Client: The target is the peptidase M48 domain-containing protein from Kribbella jiaozuonensis: MKEQHGRWIRGPGQNQIELAPALVADPVALIAIYAHEVGHELLLGSDRISLTRRPDHEPLTDLITVFYGLGIFTANAAYERRPRPNGRGKQPMARGYLREAALAEALAYYALLRGERRPDWDRHLDPPVRRGMRNQLAILHR

The starting minibinder is: DEAILNQRVLRRGDAVVARGFIRMPREEAERLARELRRFLDPLAAFGLVAYRIELRDEPDGRATIDLELAPAGTDLDAFD

Co-folded model of the target and the binder:
């Protein structure tokens, strides 16, 4: 399940993943792993027949986490920011299944559904996603 | 250097909770639990998530983090 972050260890009625040491040191990524599994159960529980055959089920899983309140972790874990080789700024490294713009748009819809024009919680988003979400939310309130 | 995540998702009606434990050296577990709370407490206060973290000492110099994570409004005590 979490092949890029660890090794599967299977047991009766449970999932066991031997974590890569770097993942243990990254609480946002760890929470995003928990959120992703919540998303799987939410999605599979609503459509148990077809989801194992959908090539797009992982992006849908990440999307549903946004609408269940976990989107800050999904968005912040989706891209690892690394120093650029030239020493100026950071560049994103994709780690999730949705593009940054899609996550920003989903978060804006989530804020709209909560009736929030300027949600205080957006300060916990990484700046690129936060800017995108704010821009989308402004458009939606026009 | 070896951490084990045992995770399962529990369902009770429409409610869903990710529940698991993470076992590691005690000093690392204490630091990780503090950092998890640092990230989760503000979001729980905003009503975005429900979570519970408990830290248990083990006899062998390790500790176990019990972590539960769920959508907002979930009654975590109902899964006990």
């Amino acid at each position: 399940m979490k092949e890029q972050h660890g090794r599967w260890i299977r047991g009766p009625g449970q999932n066991q993943i031997e974590l890569a040491p770097a993942l243990v040191a990254d609480p946002v990524a760890l929470i995003a792993i928990y959120a992703h599994e919540v998303g799987h159960e939410l999605l599979l529980g609503s459509d148990r027949i077809s989801l194992t055959r959908r090539p797009d089920h992982e992006p849908l899983t990440d999307l549903i986490t946004v609408f269940y309140g976990l989107g800050i972790f999904t968005a912040n874990a989706a891209y690892e920011r690394r120093p650029r080789p030239n020493g100026r700024g950071k560049q994103p490294m994709a780690r999730g299944y949705l593009r940054e713009a899609a996550l920003a748009e989903a978060l804006a819809y989530y804020a709209l559904l909560r009736g929030e024009r300027r949600p205080d919680w957006d300060r916990h988003l990484d700046p690129p996603v936060r800017r995108g979400m704010r821009n989308q939310l402004a458009i939606l309130h026009r | 250097d070896e951490a084990i995540l045992n995770q399962r998702v529990l369902r009770r009606g429409d409610a869903v909770v990710a529940r698991g434990f993470i076992r590691m050296p005690r000093e690392e577990a204490e630091r990780l639990a503090r950092e998890l709370r640092r990230f989760l407490d503000p979001l729980a206060a905003f009503g975005l998530v429900a979570y519970r973290i408990e830290l248990r000492d083990e006899p062998d110099g390790r500790a176990t983090i019990d972590l539960e994570l769920a959508p907002a409004g979930t009654d975590l005590d109902a899964f006990d």

Consultant: Every structure, and every gain, loss or neutral effect, is a computational estimate, not a measurement.

Client: Summarise the binding consequence of p.Arg11Trp with p.Pro71Leu.

Consultant: Reduced predicted binding, so the starting design remains our reference. Binder Arg11 forms a salt bridge with target Glu41 and hydrogen-bonds to its backbone; uncharged tryptophan finds no stable partner. Leu71 keeps proline's contact with target Tyr68 but trades Val38 for Leu70. The lost charge pair may matter, though the mutations aren't separated.

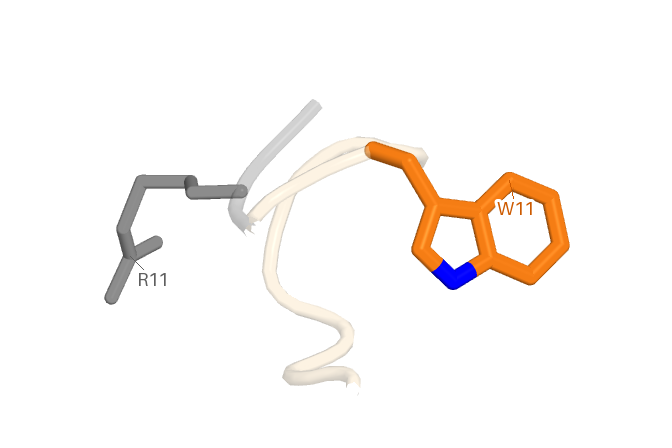
p.Arg11Trp, with the old binder overlaid on the new pose and no target residue near enough to draw; close-ups show old side chains gray, new ones orange and target residues blue. In every panel, a dashed line is a polar contact in that particular model; the description keeps to bonds found in a majority of the models.

Client: Report the expected outcome of p.Ala18Lys with p.Leu67Met.

Consultant: Likely comparable to the reference, which stays. Both binder strand positions still touch target Tyr34, and the longer Lys18 also reaches Glu37. Binder Gln7 loses its contacts with those same residues, perhaps offsetting any gain.

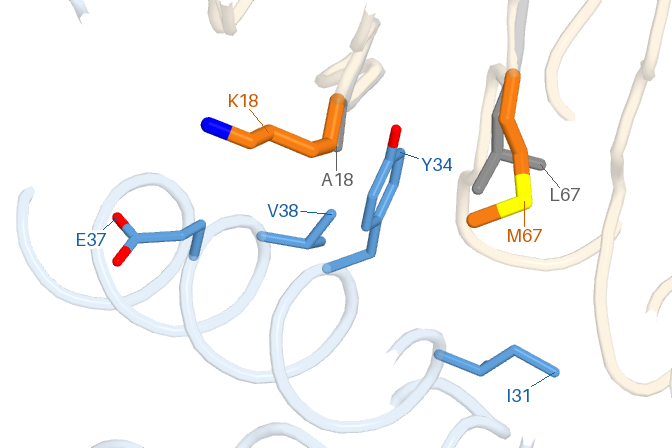
p.Ala18Lys and p.Leu67Met beside target Ile31, Tyr34, Glu37 and Val38.

Client: Is binding lost with p.Leu32Ile?

Consultant: Yes, predicted binding declines, and we keep leucine. From the binder's helix, Leu32 rests against target Pro27 and Leu30, whereas isoleucine touches Ala25 instead. Branching nearer the backbone probably fits this hydrophobic patch less well.

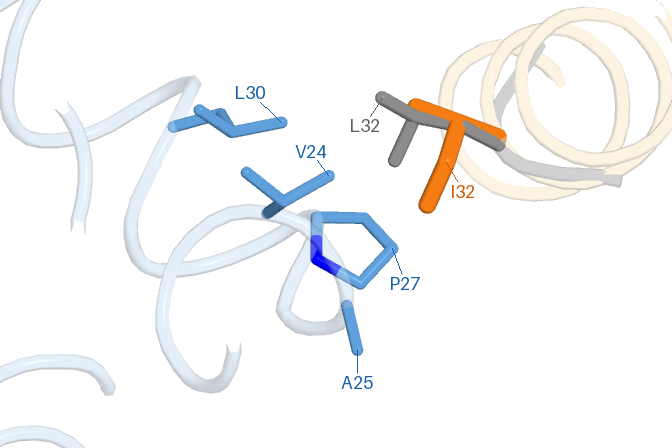
p.Leu32Ile with target Val24, Ala25, Pro27 and Leu30.

Client: Does the p.Phe39Leu, p.Pro42Ile mutant bind more tightly than the reference?

Consultant: No, just as tightly in the prediction, so neither is adopted. Leu39 keeps phenylalanine's contacts with target Pro27 and Val28 and adds Ile31 and Phe73. Ile42, like proline, meets target His124. Both helix positions seem to tolerate another nonpolar shape.

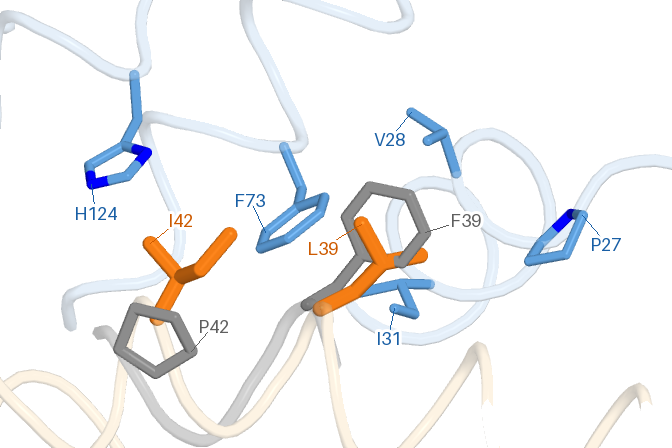
p.Phe39Leu and p.Pro42Ile with target Pro27, Val28, Ile31, Phe73 and His124.

Client: What is the consequence of p.Ala3Tyr, p.Ile4Trp, p.Leu5Thr and p.Gly20Met together?

Consultant: Reduced predicted binding; the reference stands. Binder Ala3 and Leu5 make backbone hydrogen bonds to target Leu19 and Ile17, pairing strand with strand, and both bonds disappear. Tyr3 lies against target Pro21 and Val24, Trp4 finds no lasting contact, and the smaller Thr5 keeps Leu19 but loses Tyr34. Met20 engages Tyr34, which apparently cannot make up for the looser pairing.

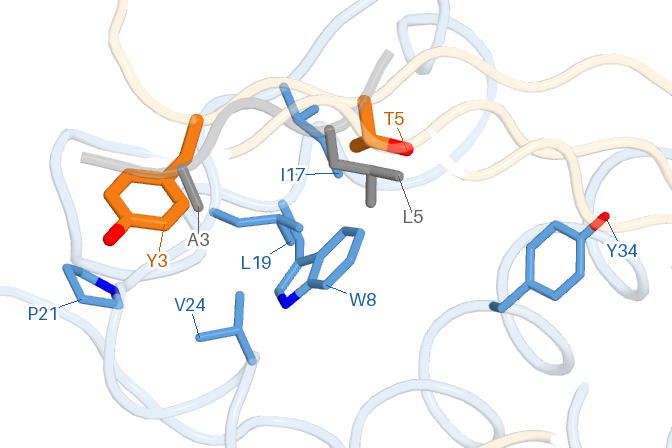
p.Leu5Thr and p.Ala3Tyr with target Trp8, Ile17, Leu19, Pro21, Val24 and Tyr34.

Client: What should we expect from p.Gln7Tyr with p.Pro42Tyr?

Consultant: Likely severely impaired, and not kept. In the reference, binder Gln7 pairs with the backbone of target Asn15 and lies against Tyr34 and Glu37, while Pro42 touches target His124. The mutant has no reliable modelled placement, so crowding by either ring is only a guess.

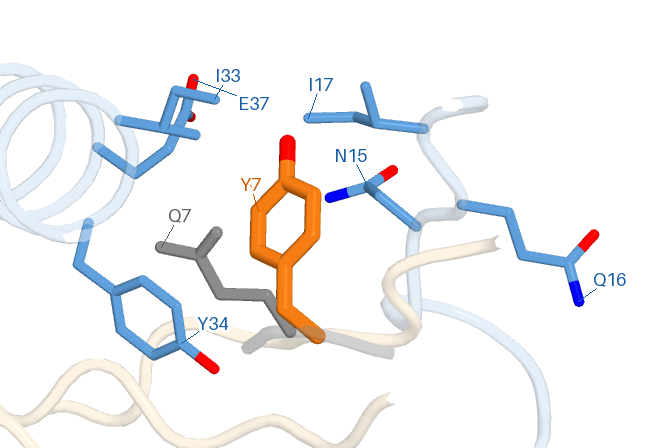
p.Gln7Tyr with target Asn15, Gln16, Ile17, Ile33, Tyr34 and Glu37.

Client: Is binding lost with p.Ala18Ile and p.Leu48Ser?

Consultant: Yes, computed binding falls, so we drop both. Ile18 extends alanine's contact with target Tyr34 to Ile17, Glu37 and Val38. In the binder's loop, however, Leu48 sits against target Tyr110 and Trp121, and serine only grazes Gly69 and Leu70. Leaving those aromatic rings uncovered is a plausible cost.

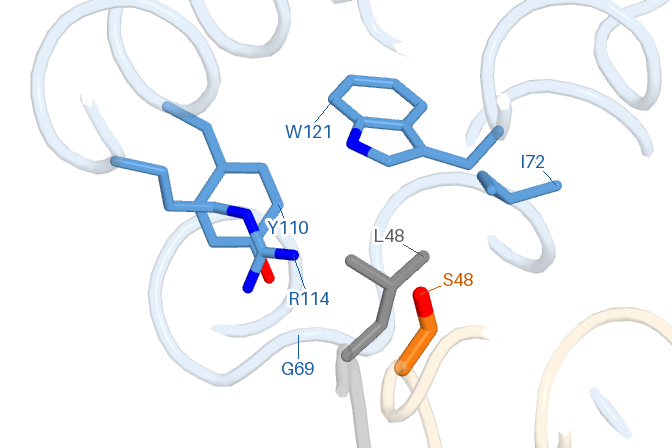
p.Leu48Ser with target Gly69, Ile72, Tyr110, Arg114 and Trp121.

Client: Do p.Leu5Trp, p.Asn6Ser, p.Gln7Tyr and p.Pro42Lys give tighter binding?

Consultant: No, far weaker predicted binding, and the reference stays. They replace the binder strand residues facing target Gln14 through Ile17, plus the contact with His124, and no trustworthy complex emerges. Both mutants carrying Tyr7 fare this way, but both also change position 42.

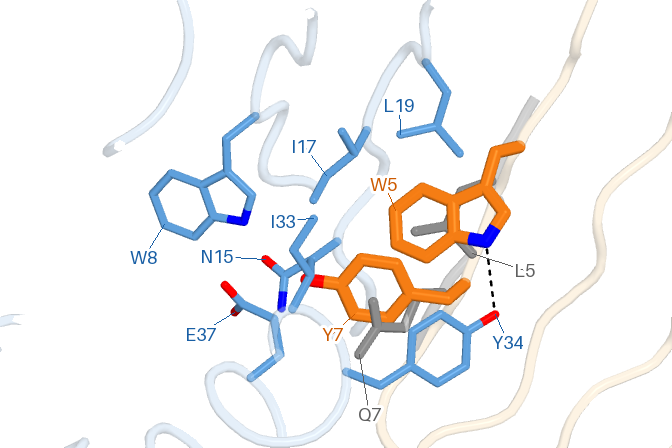
p.Gln7Tyr and p.Leu5Trp with target Trp8, Asn15, Ile17, Leu19, Ile33, Tyr34 and Glu37.

Client: Summarise the effect of p.Val9Ala with p.Pro71Val.

Consultant: Reduced binding is predicted, so neither carries forward. Ala9 still touches target Glu37 and Glu41, with less side chain to bury. Val71 trades target Val38 for Leu70, as Leu71 does. Binder Arg11 also loses its salt bridge to target Glu41, which may contribute.

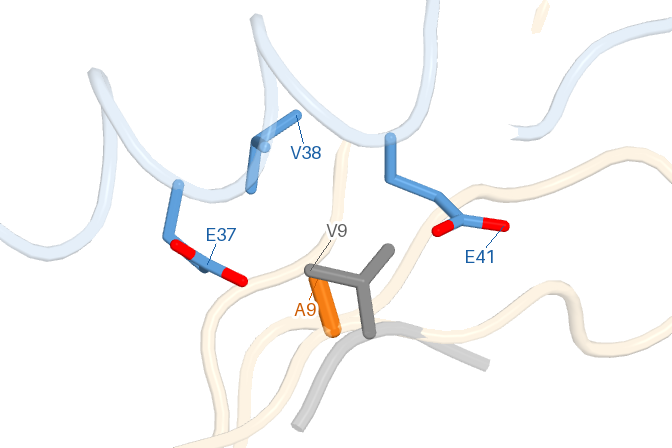
p.Val9Ala with target Glu37, Val38 and Glu41.

Client: Report the expected outcome of p.Ile22Thr.

Consultant: Likely improved, making it the new reference. Binder Ile22 only brushes target Leu30 and Tyr34, and threonine makes no persistent contact, so local packing doesn't explain it. The binder shifts, and its strand pairing slides along: Leu5, Gln7 and Val9 now bond to the backbones of target Leu19, Ile17 and Asn15. That new register may account for the gain.

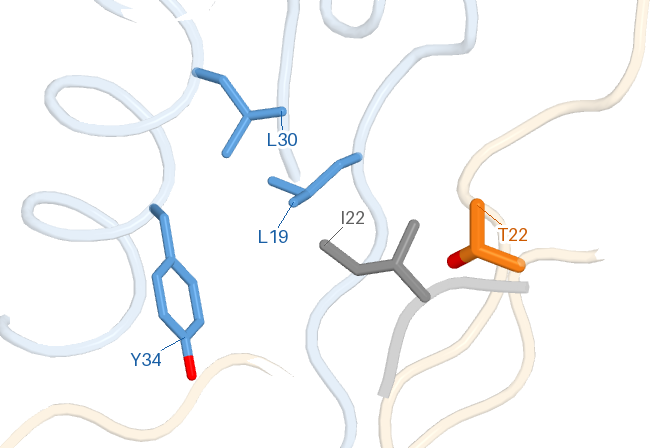
p.Ile22Thr with target Leu19, Leu30 and Tyr34.

Client: Is binding lost with p.Leu36Val?

Consultant: Yes, it declines in the model, so leucine stays. Binder Leu36 reaches from the helix to target Pro27 and Ile31. Valine, one carbon shorter, scarcely reaches Ile31 and probably leaves a gap.

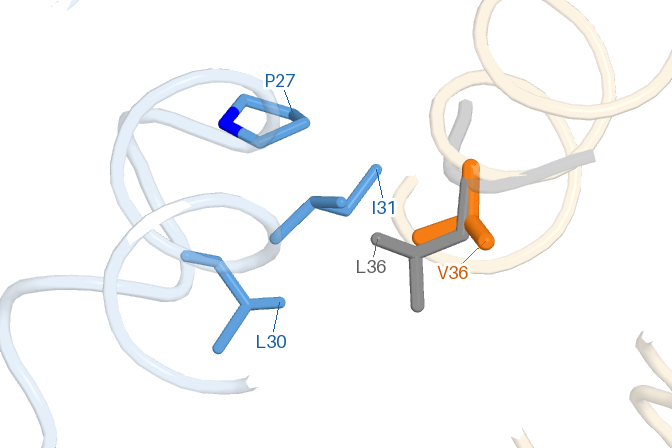
p.Leu36Val with target Pro27, Leu30 and Ile31.

Client: Does combining p.Asn6Asp, p.Ala18Val, p.Phe46Ala and p.Leu48Arg tighten binding?

Consultant: No, predicted binding is much weaker, and the reference holds. Binder Asn6 is only lightly engaged, Ala18 meets target Tyr34, and Phe46 and Leu48 both cover target Trp121. Stripping the ring from position 46 could be costly, but the mutant's placement is too uncertain to show its contacts.

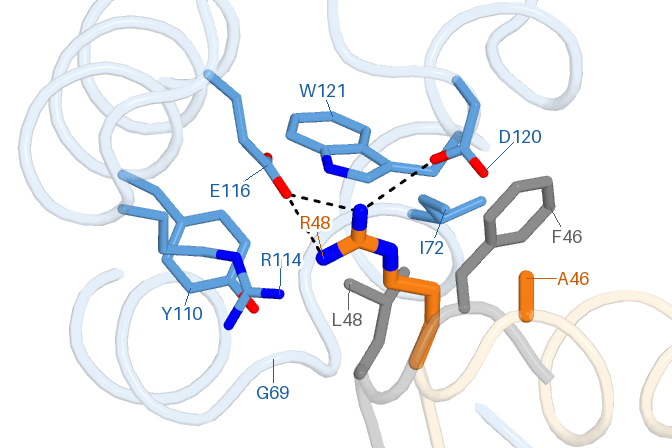
p.Leu48Arg and p.Phe46Ala with target Gly69, Ile72, Tyr110, Arg114, Glu116, Asp120 and Trp121.

Client: Summarise the consequence of p.Val9Lys, p.Glu35Tyr, p.Leu67Glu and p.Ala70Tyr.

Consultant: Greatly reduced predicted binding, with no dependable model of the complex; none is kept. Binder Val9 lies against target Asn15 through Ile17 and Glu41, and Leu67 against Tyr34. Charges may be hard to bury there. Binder Glu35 touches target Pro27 and Ala70 skims Tyr68, so added bulk could also contribute.

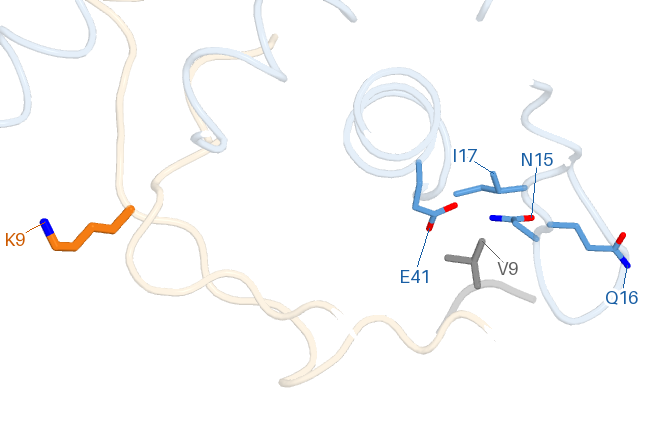
p.Val9Lys overlaid on the reference pose, with target Asn15, Gln16, Ile17 and Glu41.

Client: What is expected of p.Leu48Arg alone?

Consultant: Likely comparable to the reference, so we retain leucine. Arginine keeps the contact with target Trp121 and forms a salt bridge to Glu116, but gives up Gly69 and Tyr110 and approaches the positive Arg114. These effects plausibly cancel. Arg48 by itself therefore doesn't explain the large drop in the mutant that also carries Ala46.

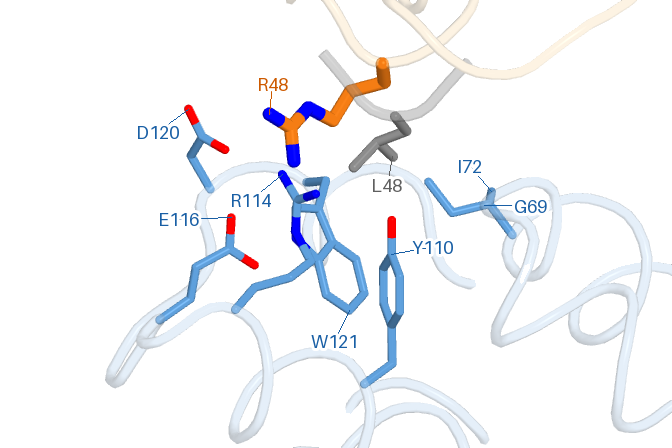
p.Leu48Arg with target Gly69, Ile72, Tyr110, Arg114, Glu116, Asp120 and Trp121.

Client: Is binding lost with p.Ala18Ser, p.Phe39Arg, p.Leu43Ala and p.Phe46Tyr?

Consultant: No, a gain is predicted, and this becomes the reference. Ser18 hydrogen-bonds to target Tyr34 through its side chain, where alanine uses its backbone. Arg39 keeps target Pro27 and Val28, exchanging Phe73 for Ile31, while Ala43 still touches Phe73. Tyr46 preserves the backbone bond to target Arg114 and the ring contacts with Asp120 and Trp121, trading Arg123 for His124. The gain can't be assigned to any one mutation.

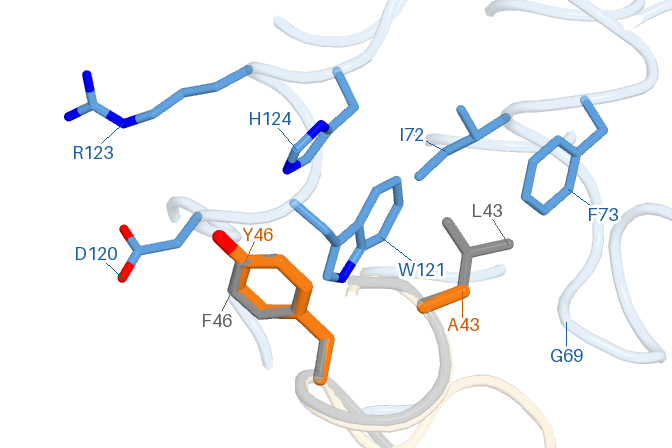
p.Phe46Tyr and p.Leu43Ala with target Gly69, Ile72, Phe73, Asp120, Trp121, Arg123 and His124.

Client: Does the p.Thr22Ile, p.Glu27Ala mutant bind more tightly?

Consultant: Yes, more tightly by prediction, and it takes over as the reference. Restored Ile22 lightly touches target Val24, Leu30 and Tyr34, while binder position 27 makes no consistent contact before or after. Binder Asn6 and Gln7 gain hydrogen bonds to target Tyr34. The effect may be indirect, and threonine evidently isn't needed to keep the new register.

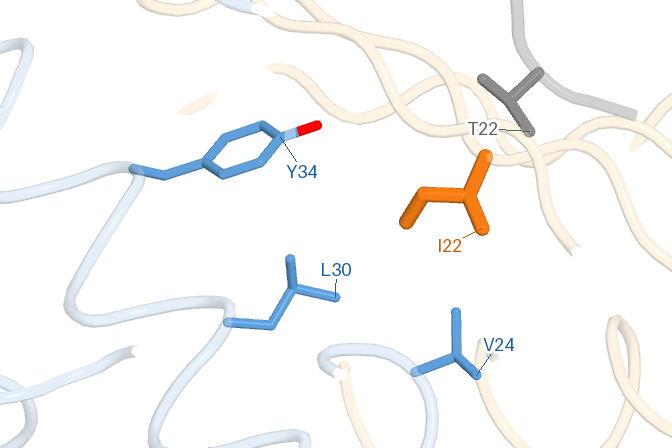
p.Thr22Ile, with the old binder overlaid on the new pose, near target Val24, Leu30 and Tyr34.

Client: Summarise the effect of p.Gln7Leu, p.Val9Ile, p.Tyr46Gln and p.Leu48Arg.

Consultant: Sharply reduced predicted binding, so the reference is unchanged. Leu7 lacks glutamine's hydrogen bond to the backbone of target Tyr34 and loses Glu37. Ile9 also loses Glu37, though it gains Asn15 and Ile17. Gln46 keeps target Trp121 but not Asp120, and Arg48 adds a bond to the backbone of Gly69. Binder Leu5 comes unpaired from target Leu19. Losing the amide at 7 and the ring at 46 may weaken both ends of the interface.

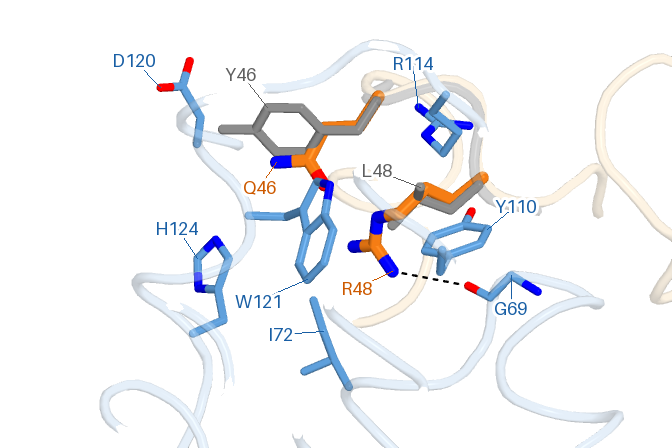
p.Leu48Arg and p.Tyr46Gln with target Gly69, Ile72, Tyr110, Arg114, Asp120, Trp121 and His124.

Client: Report the expected outcome of p.Asn6Gly with p.Arg39Gln.

Consultant: Likely improved, so both enter the reference. Gly6 keeps the backbone hydrogen bond to target Tyr34, which needs no side chain. Gln39 retains target Val28 and exchanges Pro27 and Ile31 for Phe73. Binder Val16 and Gly47 gain backbone bonds to target Tyr68 and Arg114. Removing a charge beside a hydrophobic patch may help, though the glycine could matter too.

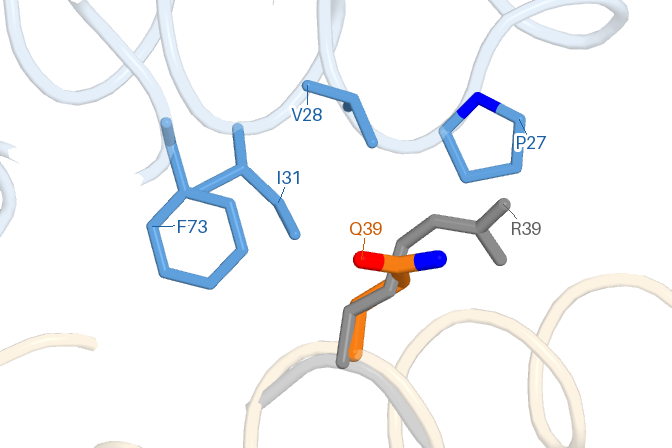
p.Arg39Gln with target Pro27, Val28, Ile31 and Phe73.

Client: Is binding lost with p.Leu5Tyr, p.Val16Tyr, p.Leu32His and p.Pro71Leu?

Consultant: Yes, predicted binding drops steeply, and none is adopted. The binder shifts: Tyr5 pairs with target Ile17 instead of Leu19, back in the starting register. Tyr16 loses valine's contacts with target Val38 and Glu41. His32 adds bonds to the backbones of target Leu23 and Val24, and Leu71 adds target Leu42 and Leu70. The bulkier residues probably displace the binder, at a cost these additions don't repay.

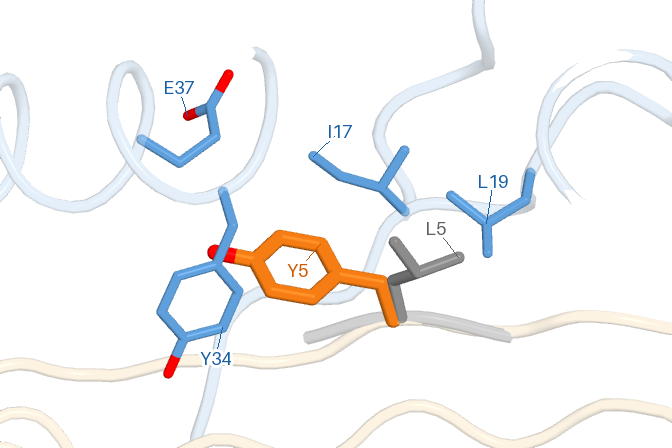
p.Leu5Tyr, with the old binder overlaid on the new pose, near target Ile17, Leu19, Tyr34 and Glu37.

Client: Which design is best overall?

Consultant: The current reference, carrying p.Asn6Gly, p.Ala18Ser, p.Glu27Ala, p.Phe39Gln, p.Leu43Ala and p.Phe46Tyr. Its interface is confidently modelled, and its predicted binding is far better than the starting design's: DEAILGQRVLRRGDAVVSRGFIRMPRAEAERLARELRRQLDPAAAYGLVAYRIELRDEPDGRATIDLELAPAGTDLDAFD

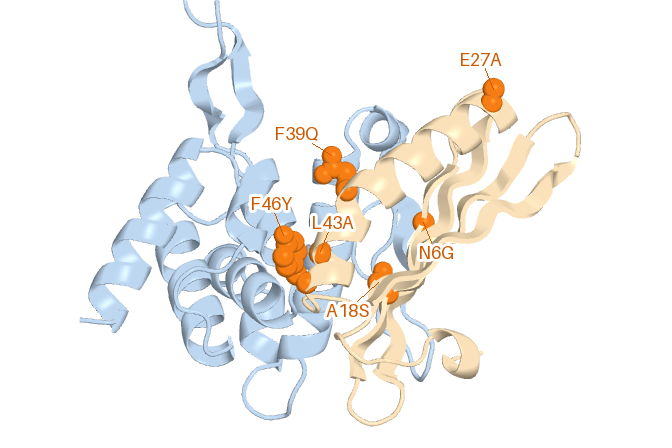
The final complex, with the target pale blue, the binder pale orange and side chains that differ from the start as orange spheres.

Client: What does this target want from a binder?

Consultant: The predictions favor a strand whose Leu5, Gln7 and Val9 pair with target Leu19, Ile17 and Asn15. Position 7 suits an amide that can bond to target Tyr34, and Arg11 supplies a positive partner for target Glu41. Compact nonpolar Val16 covers target Val38 and Leu42, while Leu67 meets Tyr34 and Pro71 meets Tyr68.

On the binder's helix, they favor leucine at 32 and 36, against the hydrophobic patch around target Pro27 and Ile31; binder position 39 is more permissive. Near target Trp121, they favor an aromatic ring at binder position 46 and a long side chain at 48, leucine or arginine.

Avoid isoleucine at 32 and valine at 36, each predicted to weaken binding on its own. The combined mutants argue, less directly, against large aromatics on the pairing strand, replacing Pro71, and shrinking positions 46 or 48.